The target was a MORN variant repeat-containing protein from Dokdonia.

Target sequence: MKLRSIILFLLIVGYQNVFSQDTLSVKEIYFDNNLAYQDYNDELFTGVAQKLRKNGNGHIVAEEIYKNGVLLEWKLFYNKSHRRLAENVFYYKKYPLAPKERIRYTTNEDGKFTERTYYDTNFKKTLVTRHKDTTLIYKCPYKDGKKDGEEFCINDNGNPTITKFINGKKNN

Starting binder: MRQKRVYVIINKNNDVFVVFDDGVVYFAGKYDDDDDVPEPDVYGDDDDDDDDFDFDFDEDDDFRVYQYFIN

Predicted complex (target, then binder):
């Protein structure tokens, strides 16, 4: 084996080892003051926690990704398919348990839809967007948790509409 | 202070369920389109009805799930 091949192999193995994480059940961690700990040793958890469906033959309902006890990401999965995302939530790193972005995935006869909800560090919505495939079909800004600004929508006829809001109320 | 994981689930009929880690389930009413994300207003009760909620999220259903941690 040439020296280059050995170095490349070690980099690949080392790379995988750096991203290797412990996988626990959600029943094997606990929360105290917004941080996750491993139940067996009371240390801050880094890794993946899974919720399995009762009597679901190992089907994963949800996954949670942690670093030093901080919840970074929550995933919800549809039934019948392995790891098919229904929802994905990303959290602020410096504000534990505060959602930053929520992504909801739906599919119907009209296409694939993605709805994104953004939040500030005070748990208030700041923006909602919706896409049909890659096309923006809805966008609405929020201030202090209320619609504020221009609500963009593609109506049933395929035409764009704009509705102006101030402090949650339509403005002429 | 130790915290409990709670799920708020809104099904295709806009029924709101609050589901605790121990399987306790409350029906919290109907979802209103004008409401923001529903927050649990019912906390820990010793009324232990052990009905395991079936986490069957079918891709054909229009459901929403929110995860909260409460004291």
């Amino acid at each position: 084996m040439k020296l280059r091949s050995i170095i490349l192999f070690l980099l690949i193995v080392g790379y995988q080892n750096v991203f290797s994480q412990d996988t626990l059940s959600v029943k094997e961690i606990y929360f105290d003051n917004n941080l996750a700990y491993q139940d067996y040793n009371d240390e801050l958890f880094t890794g993946v926690a899974q919720k399995l469906r009762k009597n679901g033959n190992g089907h994963i309902v949800a996954e949670e990704i942690y670093k030093n006890g901080v919840l970074l990401e929550w995933k919800l999965f549809y039934n019948k398919s392995h790891r098919r995302l229904a929802e994905n939530v990303f959290y602020y790193k410096k504000y534990p348990l505060a959602p930053k972005e929520r992504i909801r995935y739906t599919t119907n006869e009209d296409g694939k839809f993605t709805e994104r909800t953004y939040y500030d560090t005070n748990f208030k919505k700041t923006l909602v967007t919706r896409h049909k495939d890659t096309t923006l079909i809805y966008k609405c800004p929020y201030k202090d948790g209320k619609k504020d600004g221009e609500e963009f929508c593609i109506n049933d006829n395929g035409n764009p509409t704009i509705t102006k809001f101030i402090n949650g109320k339509k403005n002429n | 202070m130790r915290q409990k994981r709670v799920y708020v689930i809104i099904n295709k009929n806009n029924d709101v369920f609050v589901v605790f880690d121990d399987g306790v389930v409350y029906f919290a009413g109907k979802y209103d389109d004008d409401d923001d994300v529903p927050e649990p207003d019912v906390y820990g009760d010793d009324d232990d009805d052990d009905d395991d909620f079936d986490f069957d999220f079918d891709e054909d259903d229009d459901f929403r799930v929110y995860q909260y941690f409460i004291n």

All structures and effects on binding described here were predicted by computer, not measured in a laboratory.

## Variant 1

D33P/Q67L was predicted to improve binding and became the reference. On a binder strand, Q67 had hydrogen-bonded to the target's E64 and W74. L67 gave up those bonds but still packed on W74, whose broad aromatic face may suit a nonpolar neighbour. Binder Y7 also gained contact with W74. Loop position 33 made no steady contact either way, although proline could have helped by stiffening the loop.

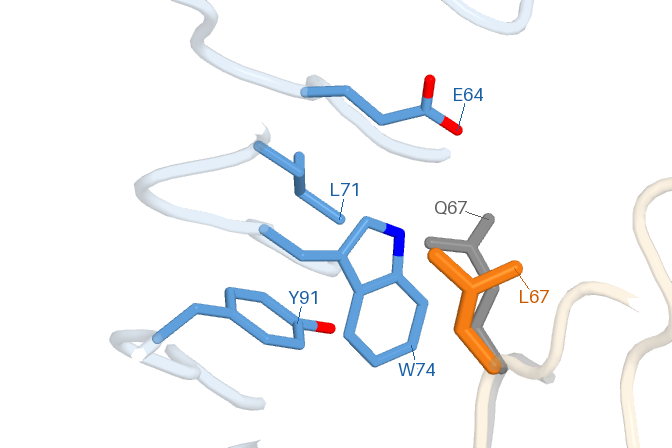
Q67L near target E64, L71, W74 and Y91, with the old side chain gray, the new one orange and target residues blue. Here and below, any dashes link polar atoms that lie close in one sampled model; the text goes by what most predictions agree on, which may be fewer bonds.

## Variant 2

For R2I/E59R, the predicted effect was negative. In the reference, the binder's loop residue E59 formed a salt bridge with target R84 and hydrogen-bonded to T107. Arginine lost both and lay against L76 and Y78, plausibly because its positive charge was unwelcome beside R84. Binder position 2 also switched from the target's Y30 to D32, so either substitution could have contributed.

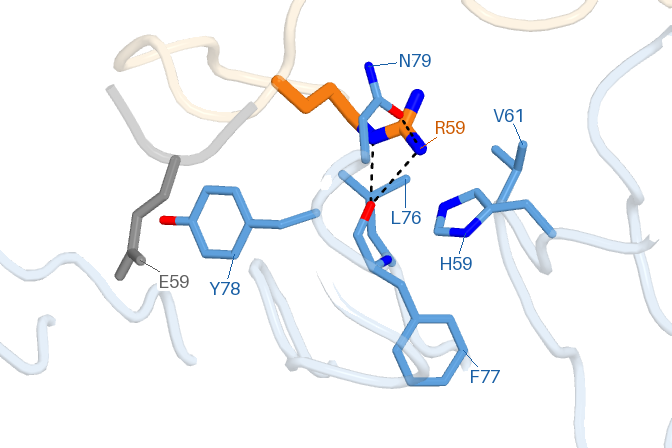
E59R near target L76, F77, Y78 and N79, with the old binder overlaid on the new pose.

## Variant 3

V37N/R64K left predicted binding about the same and was not kept. Binder K64 still packed on target R104 but lacked the arginine's salt bridge to E115, suggesting that this bridge was dispensable. In a binder loop, N37 only grazed the target's F123.

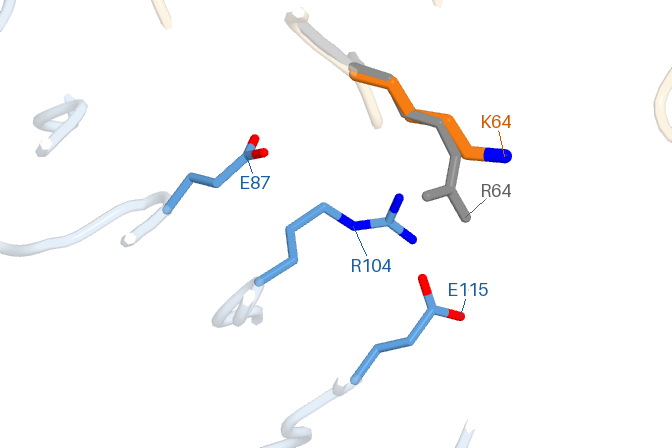
R64K with target E87, R104 and E115.

## Variant 4

V37L/E59D/L67Q/Y68V was predicted to impair binding greatly. Binder D59 kept the salt bridge to target R84 but lost Y78 and T107, probably because aspartate is a carbon shorter than glutamate. Q67 recovered its hydrogen bond to target E64 while undoing part of the earlier winning pair. Positions 37 and 68 had no steady contacts before or after.

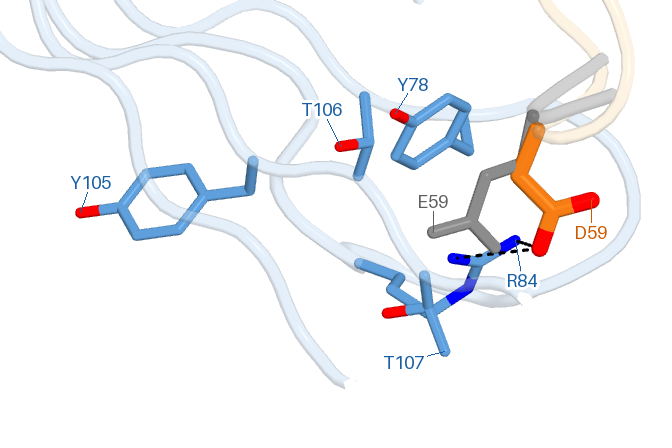
E59D among target Y78, R84, T106 and T107.

## Variant 5

The predicted effect of Q3N/D21E/V37M/D62F was negative. Binder N3 preserved the glutamine's contacts with target F31 and N34, and M37 reached Y119. However, E21 lost the salt bridge to target K51, and F62 traded the one to R104 for packing on Y78, which binder F63 no longer touched. Losing these charge pairs may have outweighed the new packing.

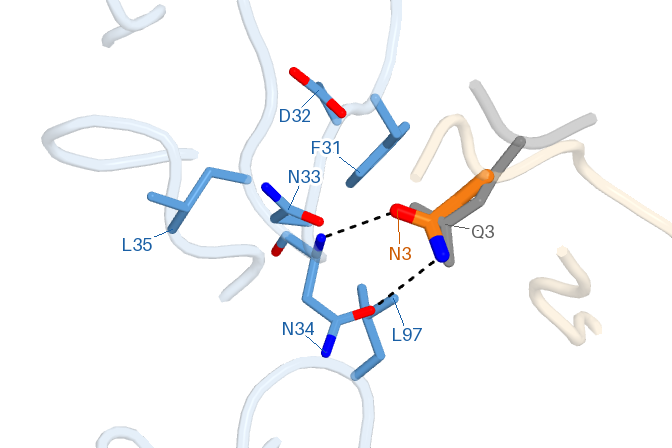
Q3N beside target F31, D32, N33 and N34.

## Variant 6

Y7F/D36R/F55W/D58N was predicted to impair binding. Binder F7 kept target W74 but lost K51, while the bulkier W55 merely matched the phenylalanine's contacts with K51 and V61. Neutral N58 gave up the salt bridge to target K80, and R36 lost a faint contact with K125. Removing acids near these lysines was a plausible cost, though none was tested alone.

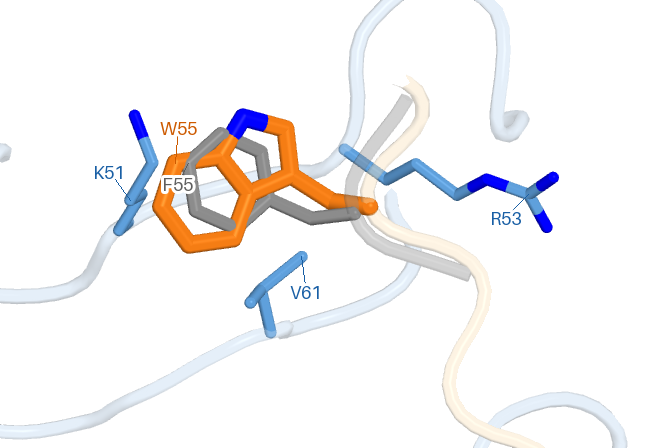
F55W with target K51, R53 and V61.

## Variant 7

Q3K/F57S had a strongly negative predicted effect, and the binder shifted on the target. Binder Q3 had paired its backbone with target F31 and hydrogen-bonded to N34, whereas K3 only packed on L97. S57 kept the backbone bond to target N79, but was too small to replace the phenylalanine on V61 and L76. Separate anchors thus seem to have been disturbed together.

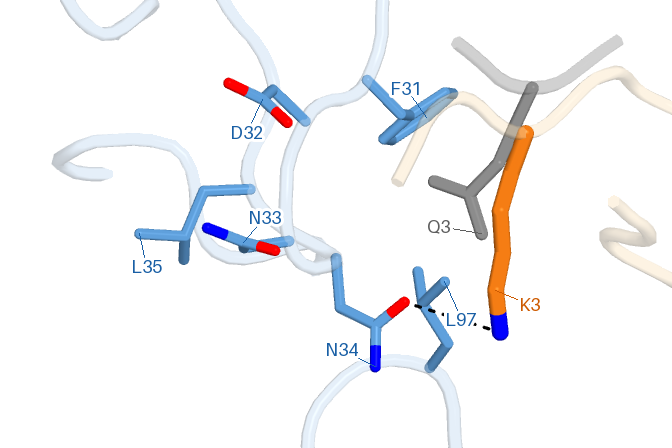
Q3K near target F31, N34 and L97.

## Variant 8

V18F/E59D/R64Y/V65L was predicted to impair binding severely. Binder D59 again held only target R84, consistent with too short a reach. On the binder strand, Y64 packed on target R104 without a bridge to E115, and L65 retained W74 and L76. F18 stayed off the interface. Binder D21 and D62 also lost their salt bridges, so the damage extended beyond the substituted sites.

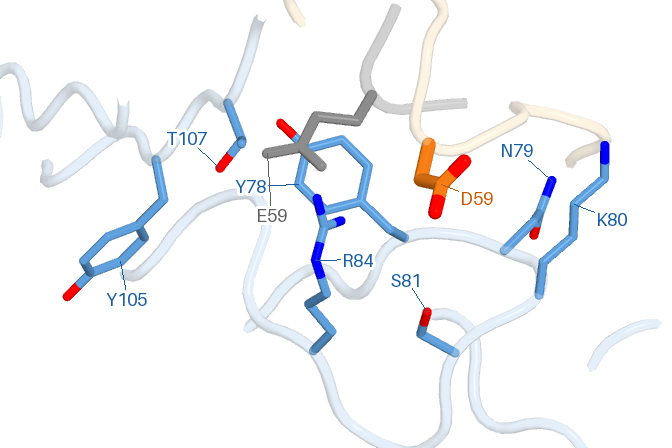
E59D with target Y78, R84 and T107.

## Variant 9

For R2M/V37I, the predicted effect was neutral, and the reference stood. Binder M2 packed on target Y30 as arginine had, and also touched D32, suggesting that a long side chain sufficed without a charge. I37, like valine, found no steady partner.

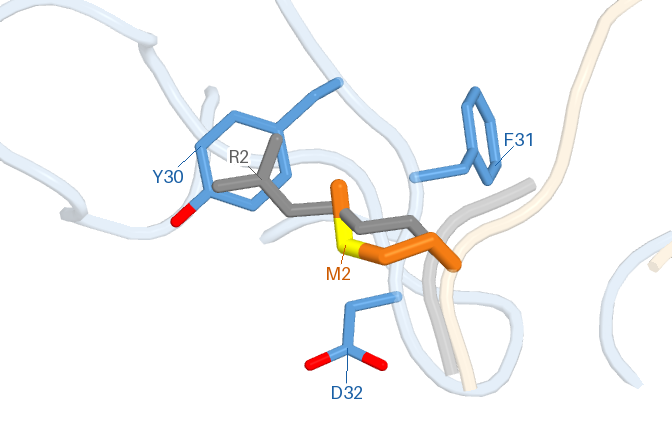
R2M beside target Y30, F31 and D32.

## Variant 10

V37M/D45S/D47F/F55Y was predicted to improve binding, and all four substitutions were carried forward. Binder M37 packed on target P99 and Y119, a nonpolar patch that its long, flexible side chain could apparently reach where valine had not. Y55 kept the ring contacts with target K51 and V61 and added a hydrogen bond to K51. Loop positions 45 and 47 made no steady contacts. V37M had also appeared in unfavorable variant 5, so it did not guarantee a gain.

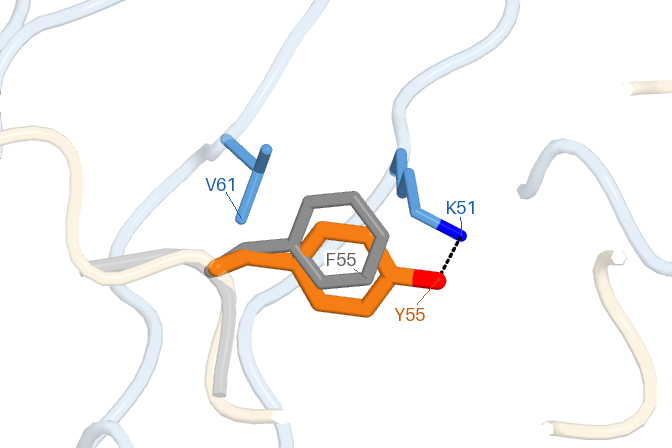
F55Y against target K51 and V61.

## Variant 11

M37L/E59Y had a large negative predicted effect. Binder E59 had engaged target Y78, R84, T106 and T107, but tyrosine made no steady contact at all. A bulky neutral ring was probably a poor match for a site built around an arginine. L37 also lost target P99 and only brushed R102 and Y119.

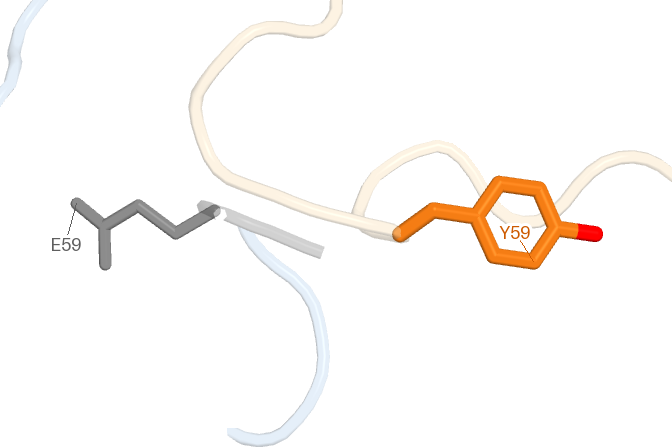
E59Y, with the old binder overlaid on the new pose and no target residue close enough to draw.

## Variant 12

D36A/E59Q/L67M/F69S was predicted to impair binding drastically. The binder could not be placed reliably, so its new contacts were unknown. The substitutions removed the acids that had paired with target K124 and R84, altered a residue packing on W74, and took away the ring resting on target F31 and L97. Together these changes may have left too little to hold the pose.

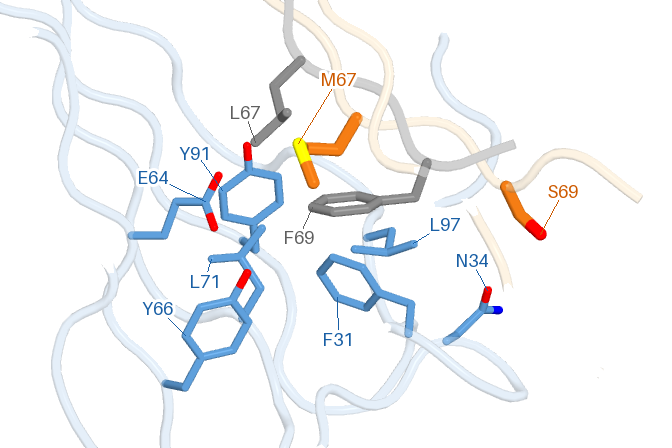
L67M and F69S with target F31, E64, L71 and L97.

## Variant 13

The predicted effect of V16A/Y31F was positive, making this the new reference. Neither binder position, 16 on a strand or 31 in a loop, steadily touched the target before or after. Binder Y55 even lost its hydrogen bond to target K51. The contacts did not explain the gain, which may have arisen within the binder's own fold.

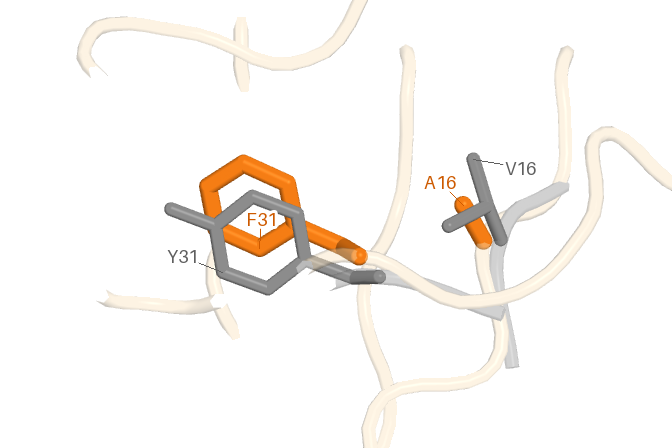
V16A and Y31F, with no target residue near enough to draw.

## Variant 14

M1Y/F57L was predicted to impair binding greatly. Binder Y1 preserved the backbone bonds to target D32 and N33 and added packing on N33. L57 kept target L76 and N79 but exchanged V61 for Y78, while nearby binder E59 lost its bond to the T107 backbone. As with serine earlier, losing the ring at 57 may have unsettled this loop, though M1Y could not be excluded.

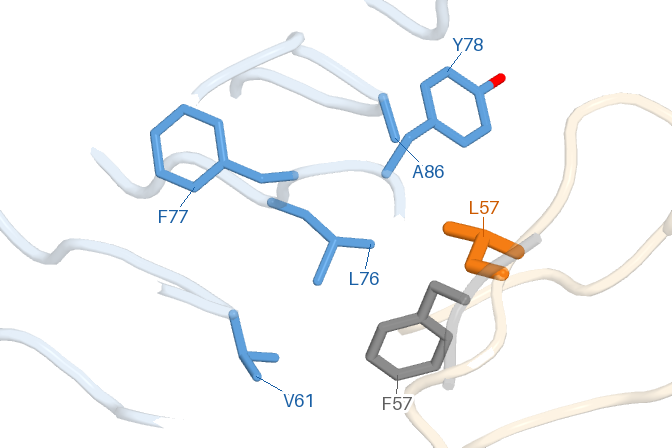
F57L among target V61, L76 and Y78.

## Variant 15

For M37L/E59D, the predicted effect was strongly negative. Binder L37 still packed on target Y119 and F123 but missed P99. D59 retained the R84 salt bridge and lost Y78, T106 and T107. This recurring pattern suggested that position 59 needed glutamate's length as well as its charge.

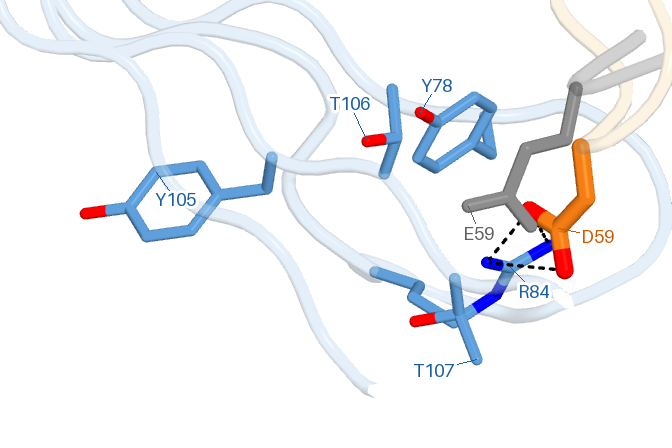
E59D near target Y78, R84, T106 and T107.

## Variant 16

Y55S/E59V was predicted to impair binding. Binder S55 lost the ring's packing on target K51 and V61. V59 lay against target L76, F77 and Y78 and made a backbone bond to N79, but abandoned R84 and T107. The new nonpolar contacts apparently could not repay these losses.

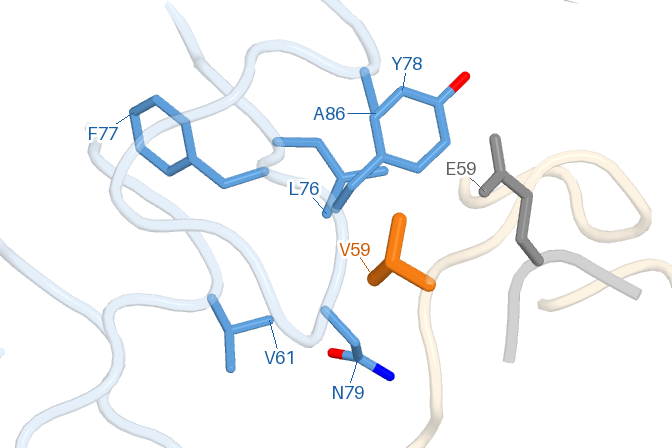
E59V near target L76, F77, Y78 and N79, with the old binder overlaid on the new pose.

## Variant 17

D36N/M37L/Y55F/V65Y had a negative predicted effect. Binder N36 exchanged the salt bridge to target K124 for further contacts with K125 and G145. L37 kept the methionine's partners, and F55 kept the tyrosine's while adding L76. Y65 held target L76 but lost W74 and the backbone bonds to E87 and R102. A ring may have been too bulky there, although the lost charge at 36 could also have mattered.

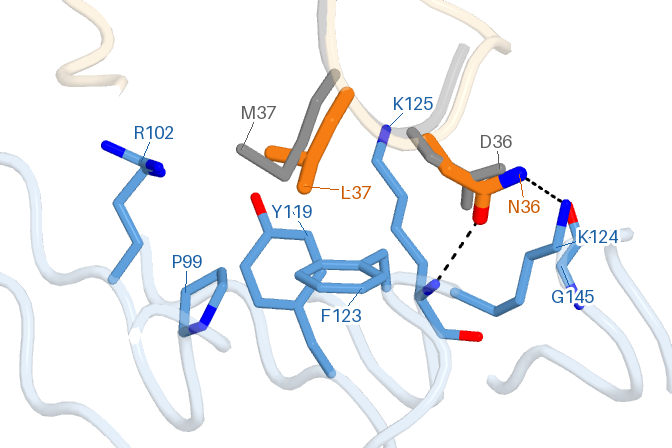
D36N and M37L with target P99, Y119, F123, K124, K125 and G145.

## What the predictions favor

The best design was variant 13, carrying V16A/Y31F/D33P/V37M/D45S/D47F/F55Y/Q67L. Its interface was modelled with confidence, and its predicted binding was far better than that of the starting binder.

Final binder: MRQKRVYVIINKNNDAFVVFDDGVVYFAGKFDPDDDMPEPDVYGSDFDDDDDFDYDFDEDDDFRVYLYFIN

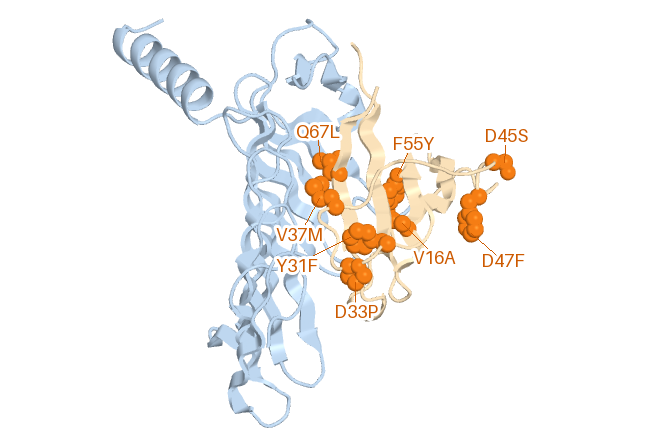
The final complex, with the target pale blue, the binder pale orange and side chains differing from the start as orange spheres.

No substitution was tested alone, so preferences at single positions are inferences. The most consistent was glutamate at binder position 59, long enough to pair with target R84 while reaching Y78 and T107. Every variant that replaced it was predicted to bind worse, including those with aspartate.

The predictions also favor covering the target's nonpolar surface around V61, W74 and L76, using aromatic rings at binder 55 and 57, a compact valine at 65 and leucine at 67. Binder M37 added packing on target P99, Y119 and F123. At the target's F31, binder Q3 supplied hydrogen bonds and F69 supplied packing. Around these contacts, binder aspartates 21, 36, 54 and 62 matched the target's positive K51, K124, R53 and R104.

Binder positions 2 and 64 looked more tolerant, accepting methionine and lysine respectively. The predictions argue against shortening or neutralizing E59, removing the rings at 55, 57 or 69, placing lysine at 3 or a bulky ring at 65, and stripping away acids that face the target's lysines and arginines.